Scientist: The target is an SMI1/KNR4 family protein from Gammaproteobacteria, with this sequence: MNAMSKEEAIVVTRSLNLPDVVFKIIDDKVPDKLVNYFSTPMVFDLTSKEQAEYGFGKILPLWSTSNGDIVFAYDFFKDDYFSFNWSGDVMKRFPSWNELISDSISRVMEITWDEQSEDEIFQLLTDIFTPFEIKDINSIFQKILK

The starting design is a 74-residue minibinder: PSEAEKMLIEMILGVERDWGEDAPEEYLERLKRIETAEEGIEDIKEFMKEKRYEKMRKYLRLLRGESPEEEEEQ

In silico complex, binder last:
Amino acid sequence: MNAMSKEEAIVVTRSLNLPDVVFKIIDDKVPDKLVNYFSTPMVFDLTSKEQAEYGFGKILPLWSTSNGDIVFAYDFFKDDYFSFNWSGDVMKRFPSWNELISDSISRVMEITWDEQSEDEIFQLLTDIFTPFEIKDINSIFQKILK
Amino acid sequence: PSEAEKMLIEMILGVERDWGEDAPEEYLERLKRIETAEEGIEDIKEFMKEKRYEKMRKYLRLLRGESPEEEEEQ
């Protein structure tokens, strides 16, 4: 892969008009309510030689899962988003921000489903995903419930 | 429990769930002695970060075709 430096990523994130929460995640300032679900992508800690071990082109790393197993990124060549693991496998592609965030909503629901009521889960999703500037969290939530 | 205490408990459970191993019992005992849940949240964030780095280094060795166990900490 060919990822930019953390400093460059912050500038690119601003130029792409991405939400402020993405800046916080890249800058290793993940808000406390998000730390169970998101982490700073460790791609920024790789040397250029280490990054070249992966077969991806130019990307903007956005975040990882809390355990770091999966990285989510913007692909400059395809103009879409995707997730990959540290074995170099592309796991999913997302044609839009909305679909990327919908995947993250589904993941949070899977983690929390057995521990809370439906109303508590929806409040949790609202707290987590409002900073991501996604429209109509309830519509996405209801689709996942079906 | 306070909202911060609930969050800290959820973070500990998330570590155990995501990595398939219990959080070290010594670390959990340290968390009981912390004056505020906010301090515990910062401590557990560093623990999680260290675990992520250990895993990343292991996967980089596998990607290079190296032995994962014998070269894990190189």

How does it sit on the target?

Colleague: The structures are computed, and every verdict on binding is a prediction from a modeled interface, not a measurement. The binder uses its first and third helices. On the first, Met7 and Met11 cover target Asp32, Val35 and Asn36, while Asp18 and Trp19 rest against target Asn67.

On the third, Lys45, Lys49, Lys55 and Arg64 pair with target Asp32, Asp28, Asp69 and Glu50, respectively. Binder Arg52 lies along the target loop from Ser66 to Gly68, and binder Met56 meets a hydrophobic patch of target Met42, Leu46 and Trp86.

Scientist: Taking that as the running best, can a binder with Met11 to Ala out-bind it in the predictions?

Colleague: No, it is predicted to fall short. Methionine lies against target Val35 and Asn36, and with alanine no reliable binding arrangement emerges. A methyl group is probably too short to cover that surface, so Met11 stays.

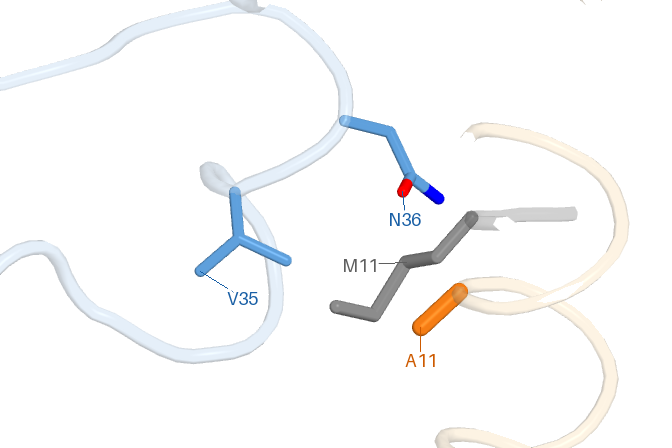
Met11 to Ala, with the old side chain in gray, the new one in orange, and target Val35 and Asn36 in blue. The close-ups each come from a single predicted structure, whose polar contacts are dashed; the description keeps to bonds found in a majority of the models.

Scientist: Does Trp19 to Phe reduce the binder's predicted affinity?

Colleague: No, predicted affinity rises sharply, and this becomes the running best. Either ring rests on target Asn67, but now binder Arg17 and Asp18 hydrogen-bond to target Ser66, and binder Met11 reaches target Asp32. Binder Lys55 loses its packing against target Asp69 while keeping the salt bridge. The smaller ring may let the first helix settle more snugly.

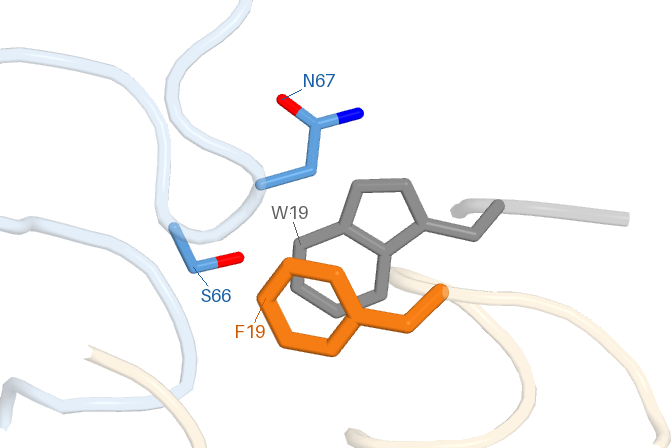
Trp19 to Phe, beside target Ser66 and Asn67.

Scientist: Tell me what Phe19 to Ile, together with Lys55 to Glu, does to affinity.

Colleague: It lowers predicted affinity greatly, and the binder can't be placed with any certainty. Isoleucine removes the flat ring against target Asn67. Glutamate puts a negative charge where lysine bonds to that residue's backbone and pairs with target Asp69. Either could hurt, and this step doesn't separate them.

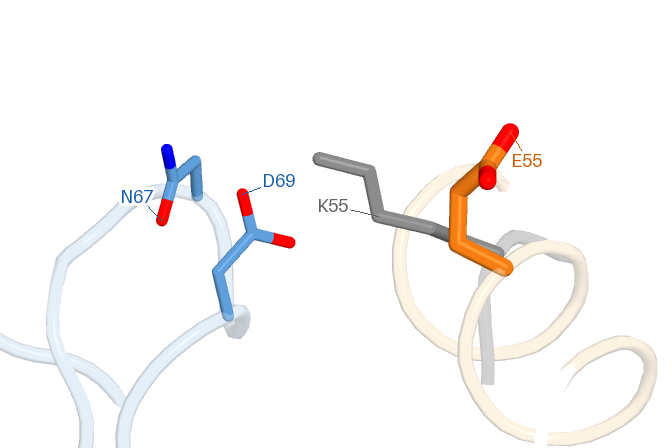
Lys55 to Glu near target Asn67 and Asp69, with the variant laid onto the earlier design's pose.

Scientist: True or false: with Met56 to Gln, the binder is no longer expected to bind as well as the running best.

Colleague: False; it is predicted to bind better, so Gln56 is carried forward. It gives up methionine's contact with target Leu46, stays against target Met42 and Trp86, and adds a hydrogen bond to the Met42 backbone. Binder Arg64 also gains a salt bridge to target Glu53. An amide may suit this patch because a polar backbone group is available among the greasy side chains.

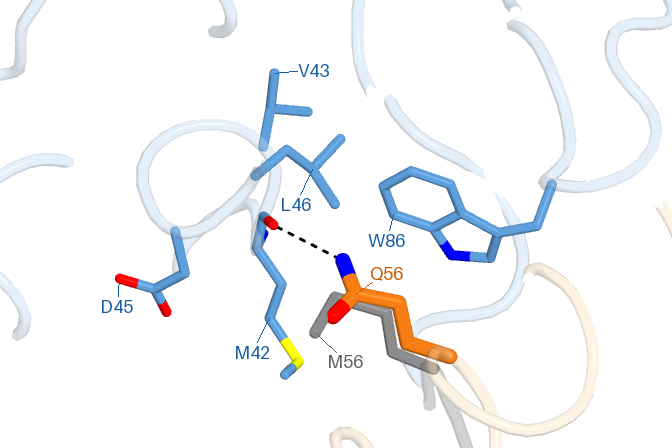
Met56 to Gln, among target Met42, Val43, Asp45, Leu46 and Trp86.

Scientist: Should I expect Lys55 to Asn plus Leu60 to Asn to boost binding?

Colleague: No, expect a decline. Binder Asn55 only grazes target Asn67, without lysine's backbone hydrogen bond or its salt bridge to target Asp69. Binder Leu60 sits against target Tyr54, whereas asparagine merely brushes that area. Lost charge pairing and lost hydrophobic packing may both contribute.

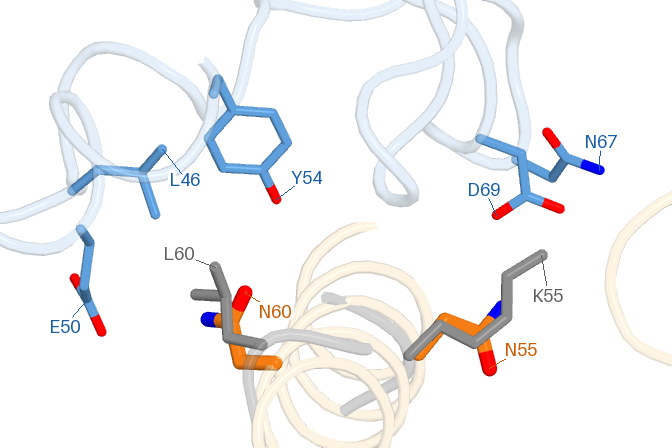
Leu60 to Asn and Lys55 to Asn, with target Leu46, Glu50, Tyr54, Asn67 and Asp69.

Scientist: How does Gln56 to Glu change affinity for the target?

Colleague: It probably lowers it, going by the prediction. Glutamate fits against target Met42, Leu46 and Trp86, but the hydrogen bond to the Met42 backbone disappears, and binder Leu63 leaves target Tyr54. With nearly the same shape, it likely suffers from lacking a hydrogen-bond donor and bringing charge into a hydrophobic patch.

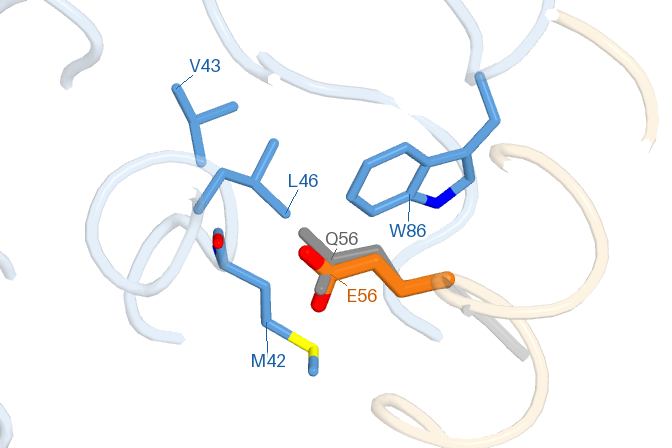
Gln56 to Glu, among target Met42, Val43, Leu46 and Trp86.

Scientist: Can the variant with Lys55 to Ala and Gln56 to His out-bind the running best in the model?

Colleague: No, the prediction is a tie, and neither is kept. Alanine gives up lysine's bonds to target Asn67 and Asp69. Histidine loses the backbone bond to target Met42 but still touches that residue, and it hydrogen-bonds to target Asp69 and Trp86. Its gains may offset the losses, though neither substitution appears alone.

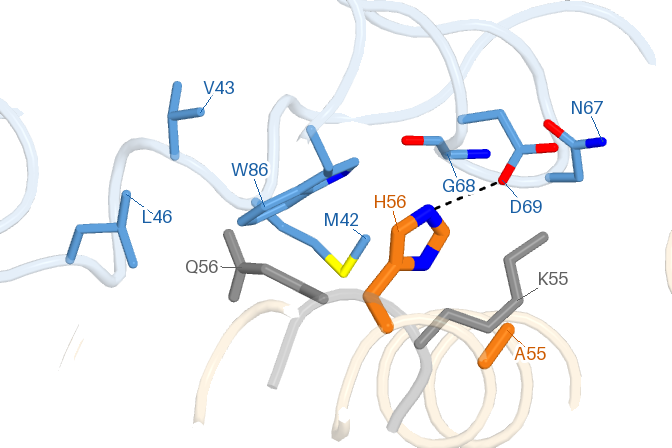
Gln56 to His and Lys55 to Ala, with target residues including Met42, Asn67, Gly68, Asp69 and Trp86.

Scientist: Does Tyr53 to Phe reduce the binder's modeled affinity?

Colleague: No, modeled affinity seems steady. Tyrosine only skims target Met42 in the running best. Phenylalanine makes fuller contact, and binder Leu60 reaches target Leu46. The hydroxyl looks dispensable, but the added packing brings no clear benefit, so Tyr53 stays.

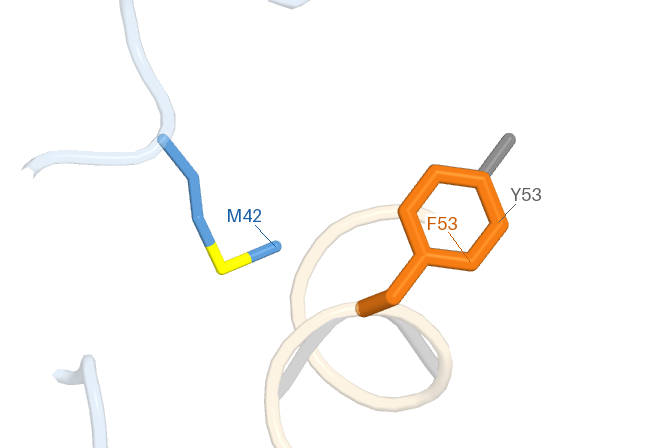
Tyr53 to Phe, next to target Met42.

Scientist: Tell me what Arg52 to Ala does to affinity for the target.

Colleague: It lowers the computed affinity. Arginine stretches across target Ser39, Met42, Asn67 and Gly68 and hydrogen-bonds to the backbone of target Ser66. Alanine keeps only the Met42 contact, which suggests that reaching the loop matters.

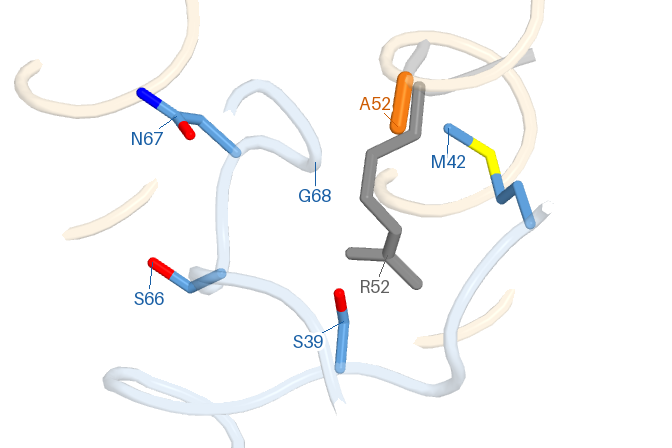
Arg52 to Ala, with target Ser39, Met42, Ser66, Asn67 and Gly68.

Scientist: True or false: with Phe19 to Arg, predicted binding falls below that of the running best.

Colleague: True, it is predicted to bind far less well. Phenylalanine lies against target Asn67, while the arginine variant finds no convincing placement. My inference is that this spot prefers a compact aromatic ring to either a flexible, charged chain or the bulkier tryptophan.

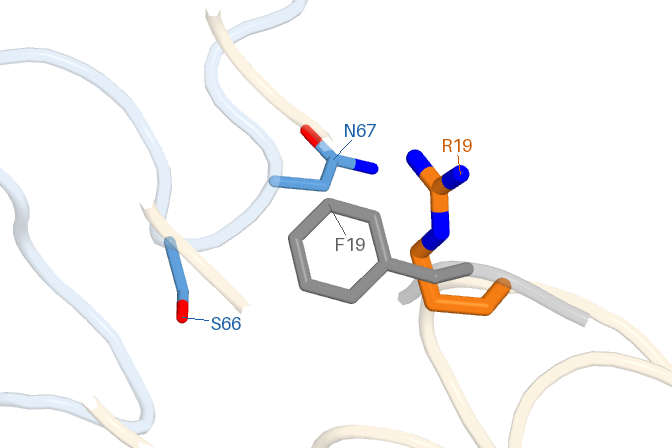
Phe19 to Arg, beside target Ser66 and Asn67.

Scientist: Should I expect Arg64 to His to boost binding?

Colleague: No, expect no real change. Arginine forms salt bridges with target Glu50 and Glu53, whereas histidine rests against Glu53 and hydrogen-bonds to it. Charge pairs at the edge of an interface compete with water, which may be why these are replaceable. The running best keeps Arg64.

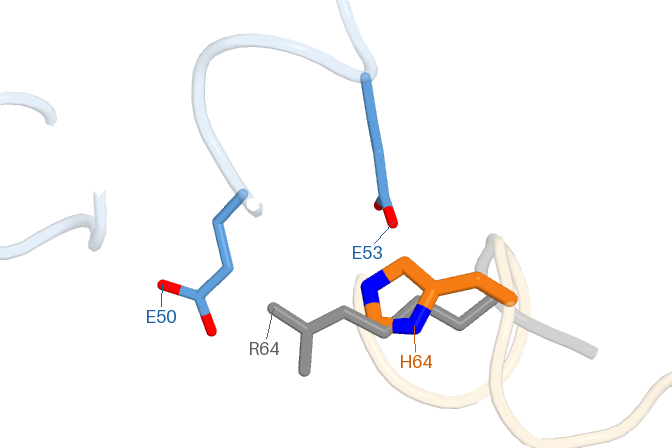
Arg64 to His, near target Glu50 and Glu53.

Scientist: How does Arg52 to Trp change affinity?

Colleague: It is predicted to lower it severely. Arginine follows the target loop and bonds to the Ser66 backbone, but tryptophan yields no trustworthy complex to inspect. Taken with the alanine result, this suggests that the site needs slender, flexible reach, which a broad, rigid ring can't supply.

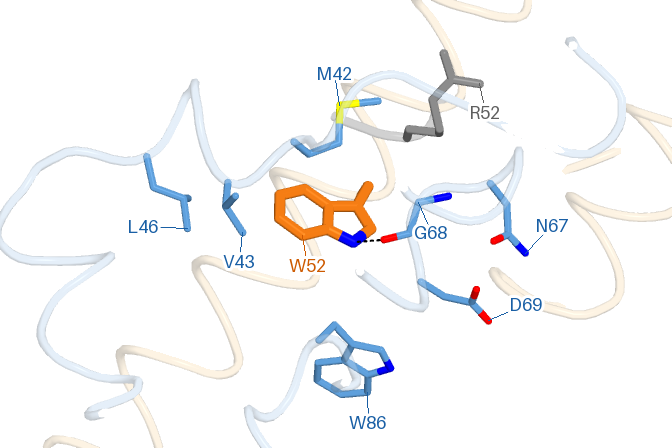
Arg52 to Trp, with target residues including Met42, Asn67, Gly68, Asp69 and Trp86.

Scientist: Can the variant with Met48 to Arg and Tyr59 to His out-bind the running best in the predictions?

Colleague: Yes, it is predicted to, and both substitutions join the running best. Binder Arg48 keeps methionine's contact with target Val35 and adds a hydrogen bond to the backbone of target Ser66, while binder Arg52 loses its own bond there. Binder His59 leans on target Trp86 as tyrosine does, and binder Gln56 loses its packing against target Met42. Since the Ser66 bond just changes hands, the contacts don't fully explain the gain, and neither substitution can take sole credit.

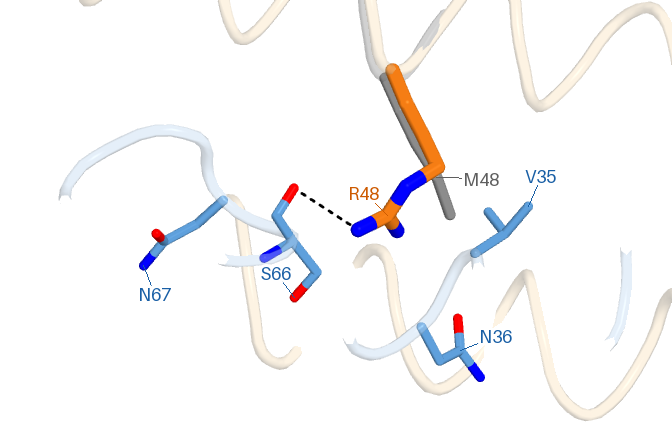
Met48 to Arg, with target Val35, Asn36, Ser66 and Asn67.

Scientist: Does Arg17 to Phe, combined with Lys45 to His, reduce predicted affinity?

Colleague: Yes, predicted affinity drops steeply, and the binder's position becomes uncertain. In the running best, Arg17 bonds to the backbone of target Asn36 and touches target Ile111. Binder Lys45 pairs with target Asp32 and lies against target Val35. Rings probably can't reproduce those long polar reaches, but the blame can't be divided.

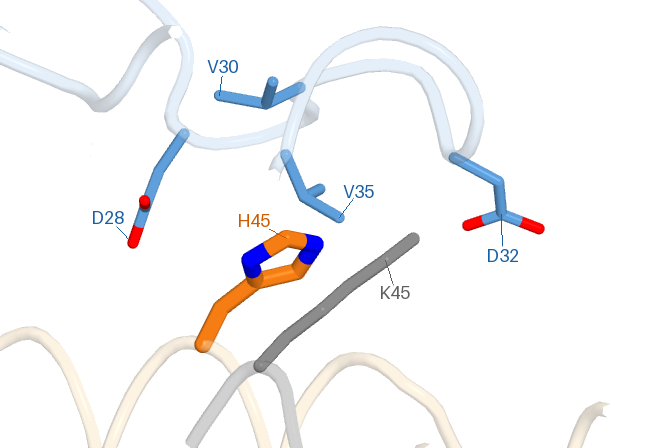
Lys45 to His, near target Asp28, Val30, Asp32 and Val35.

Scientist: Tell me what Leu60 to Arg does to affinity.

Colleague: It leaves computed affinity about the same, so Leu60 stays. In place of leucine's packing against target Tyr54, arginine hydrogen-bonds to it, touches target Leu46 and Glu50, and pairs with target Glu53. However, binder Arg57 and Arg64 lose their salt bridges to Glu50, so the gains and losses may cancel.

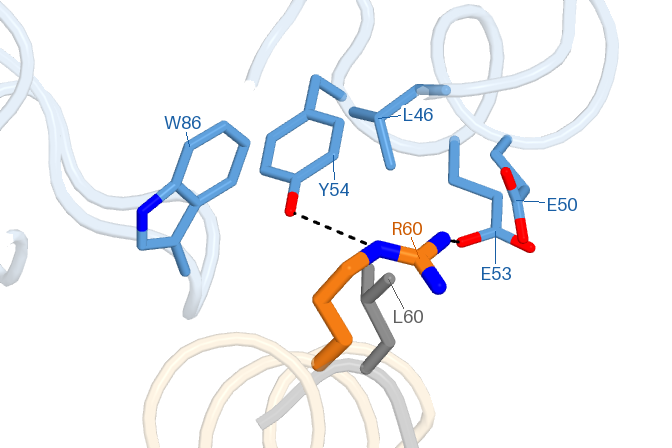
Leu60 to Arg, among target Leu46, Glu50, Glu53, Tyr54 and Trp86.

Scientist: True or false: with Asp18 to Asn, the binder no longer matches the running best in modeled binding.

Colleague: True, modeled binding is much weaker. Aspartate hydrogen-bonds to target Ser66 and nestles against both it and target Asn67. Asparagine keeps the Ser66 bond and adds bonds to target Asn36 and Asn67, but loses the packing. Binder Arg48 trades its bond to the Ser66 backbone for side-chain bonds, and binder Gln56 leaves target Trp86. The negative charge may help position Arg48, though the contacts don't readily explain so large a drop.

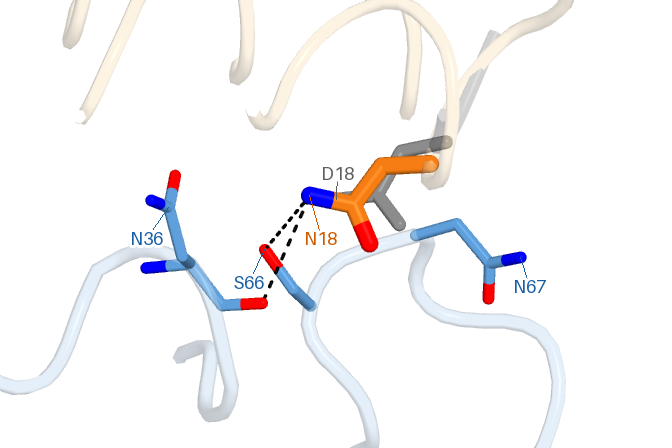
Asp18 to Asn, with target Asn36, Ser66 and Asn67.

Scientist: Should I expect Met11 to His along with Lys45 to Arg to boost binding?

Colleague: No, expect a large decline. Both positions keep their contacts with target Asp32 and Val35. Histidine even adds a hydrogen bond to the backbone of target Asp32, and arginine adds one to that of target Val30. These contacts don't account for the result. Burying a polar ring in methionine's place might be costly, but this step doesn't isolate that.

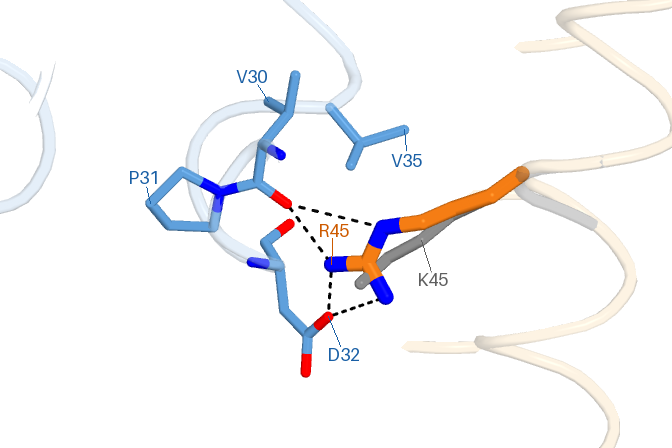
Lys45 to Arg, near target Val30, Pro31, Asp32 and Val35.

Scientist: How does Glu10 to Asp change affinity?

Colleague: It probably leaves it unchanged, according to the model. Either residue bonds to target Asn36 through the binder's backbone, which may explain why shortening the side chain is tolerated. Aspartate's added hydrogen bond to Asn36 brings no evident advantage, and Glu10 stays.

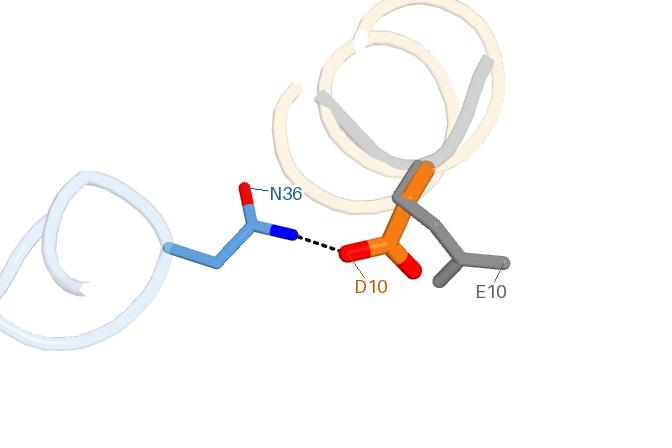
Glu10 to Asp, next to target Asn36.

Scientist: Can the Leu62 to Ile variant beat the running best in predicted binding?

Colleague: No, they are predicted to tie. Neither side chain makes lasting contact with the target, so exchanging these similar hydrophobic residues presumably leaves the interface alone. Leu62 is retained.

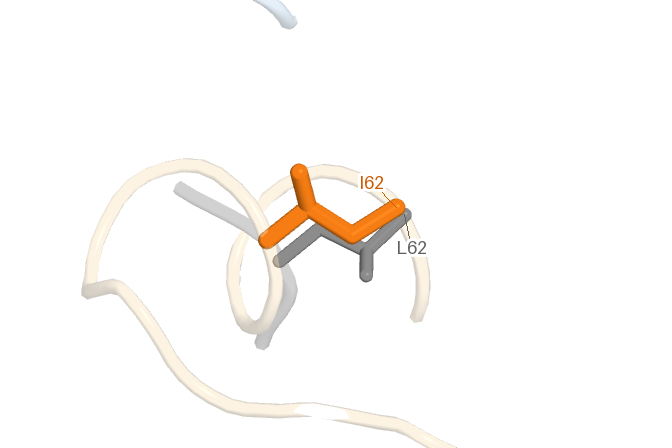
Leu62 to Ile, with no target residue close enough to be drawn.

Scientist: Which design comes out best overall?

Colleague: The one carrying Trp19 to Phe, Met48 to Arg, Met56 to Gln and Tyr59 to His. Its interface is modeled with confidence, and it is predicted to bind far better than the starting design. Its sequence is: PSEAEKMLIEMILGVERDFGEDAPEEYLERLKRIETAEEGIEDIKEFRKEKRYEKQRKHLRLLRGESPEEEEEQ

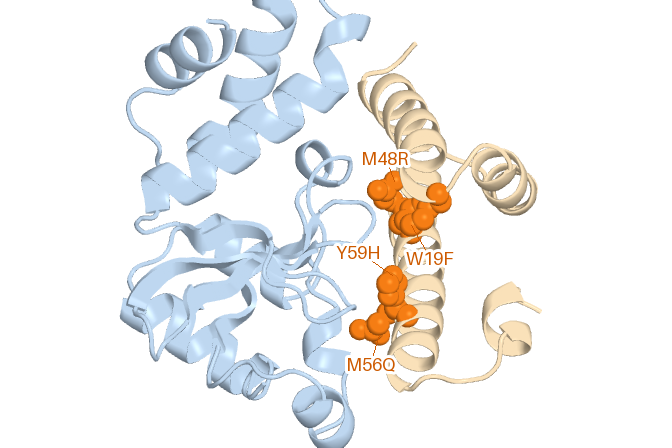
The whole final complex, with the target in pale blue, the binder in pale orange, and the side chains that differ from the start as orange spheres.

Scientist: So what does this target want from a binder?

Colleague: The predictions favor a close fit around the target loop from Ser66 to Asp69. On the binder, that means a compact aromatic ring at 19, aspartate at 18 and a long, flexible arginine at 52. At binder position 56 they favor a neutral hydrogen-bond donor that fits between target Met42 and Trp86. Binder Arg48 and His59 are favored as a pair, reaching target Ser66 and Trp86, respectively.

They also favor binder Met11 against target Val35. Binder Arg17, Lys45 and Lys55, facing target Asn36, Asp32 and Asp69, look worth keeping, although the evidence comes from paired substitutions and Lys55 can be spared when histidine occupies 56. Binder positions 10, 53, 60, 62 and 64 each tolerate an alternative without a predicted gain.

The predictions argue against trimming binder positions 11 or 52 to alanine, placing arginine at 19 or tryptophan at 52, neutralizing Asp18 to asparagine, or putting glutamate at 56. Nor do they reward added hydrogen bonds as such, since a variant can gain them and still be predicted to bind much less well.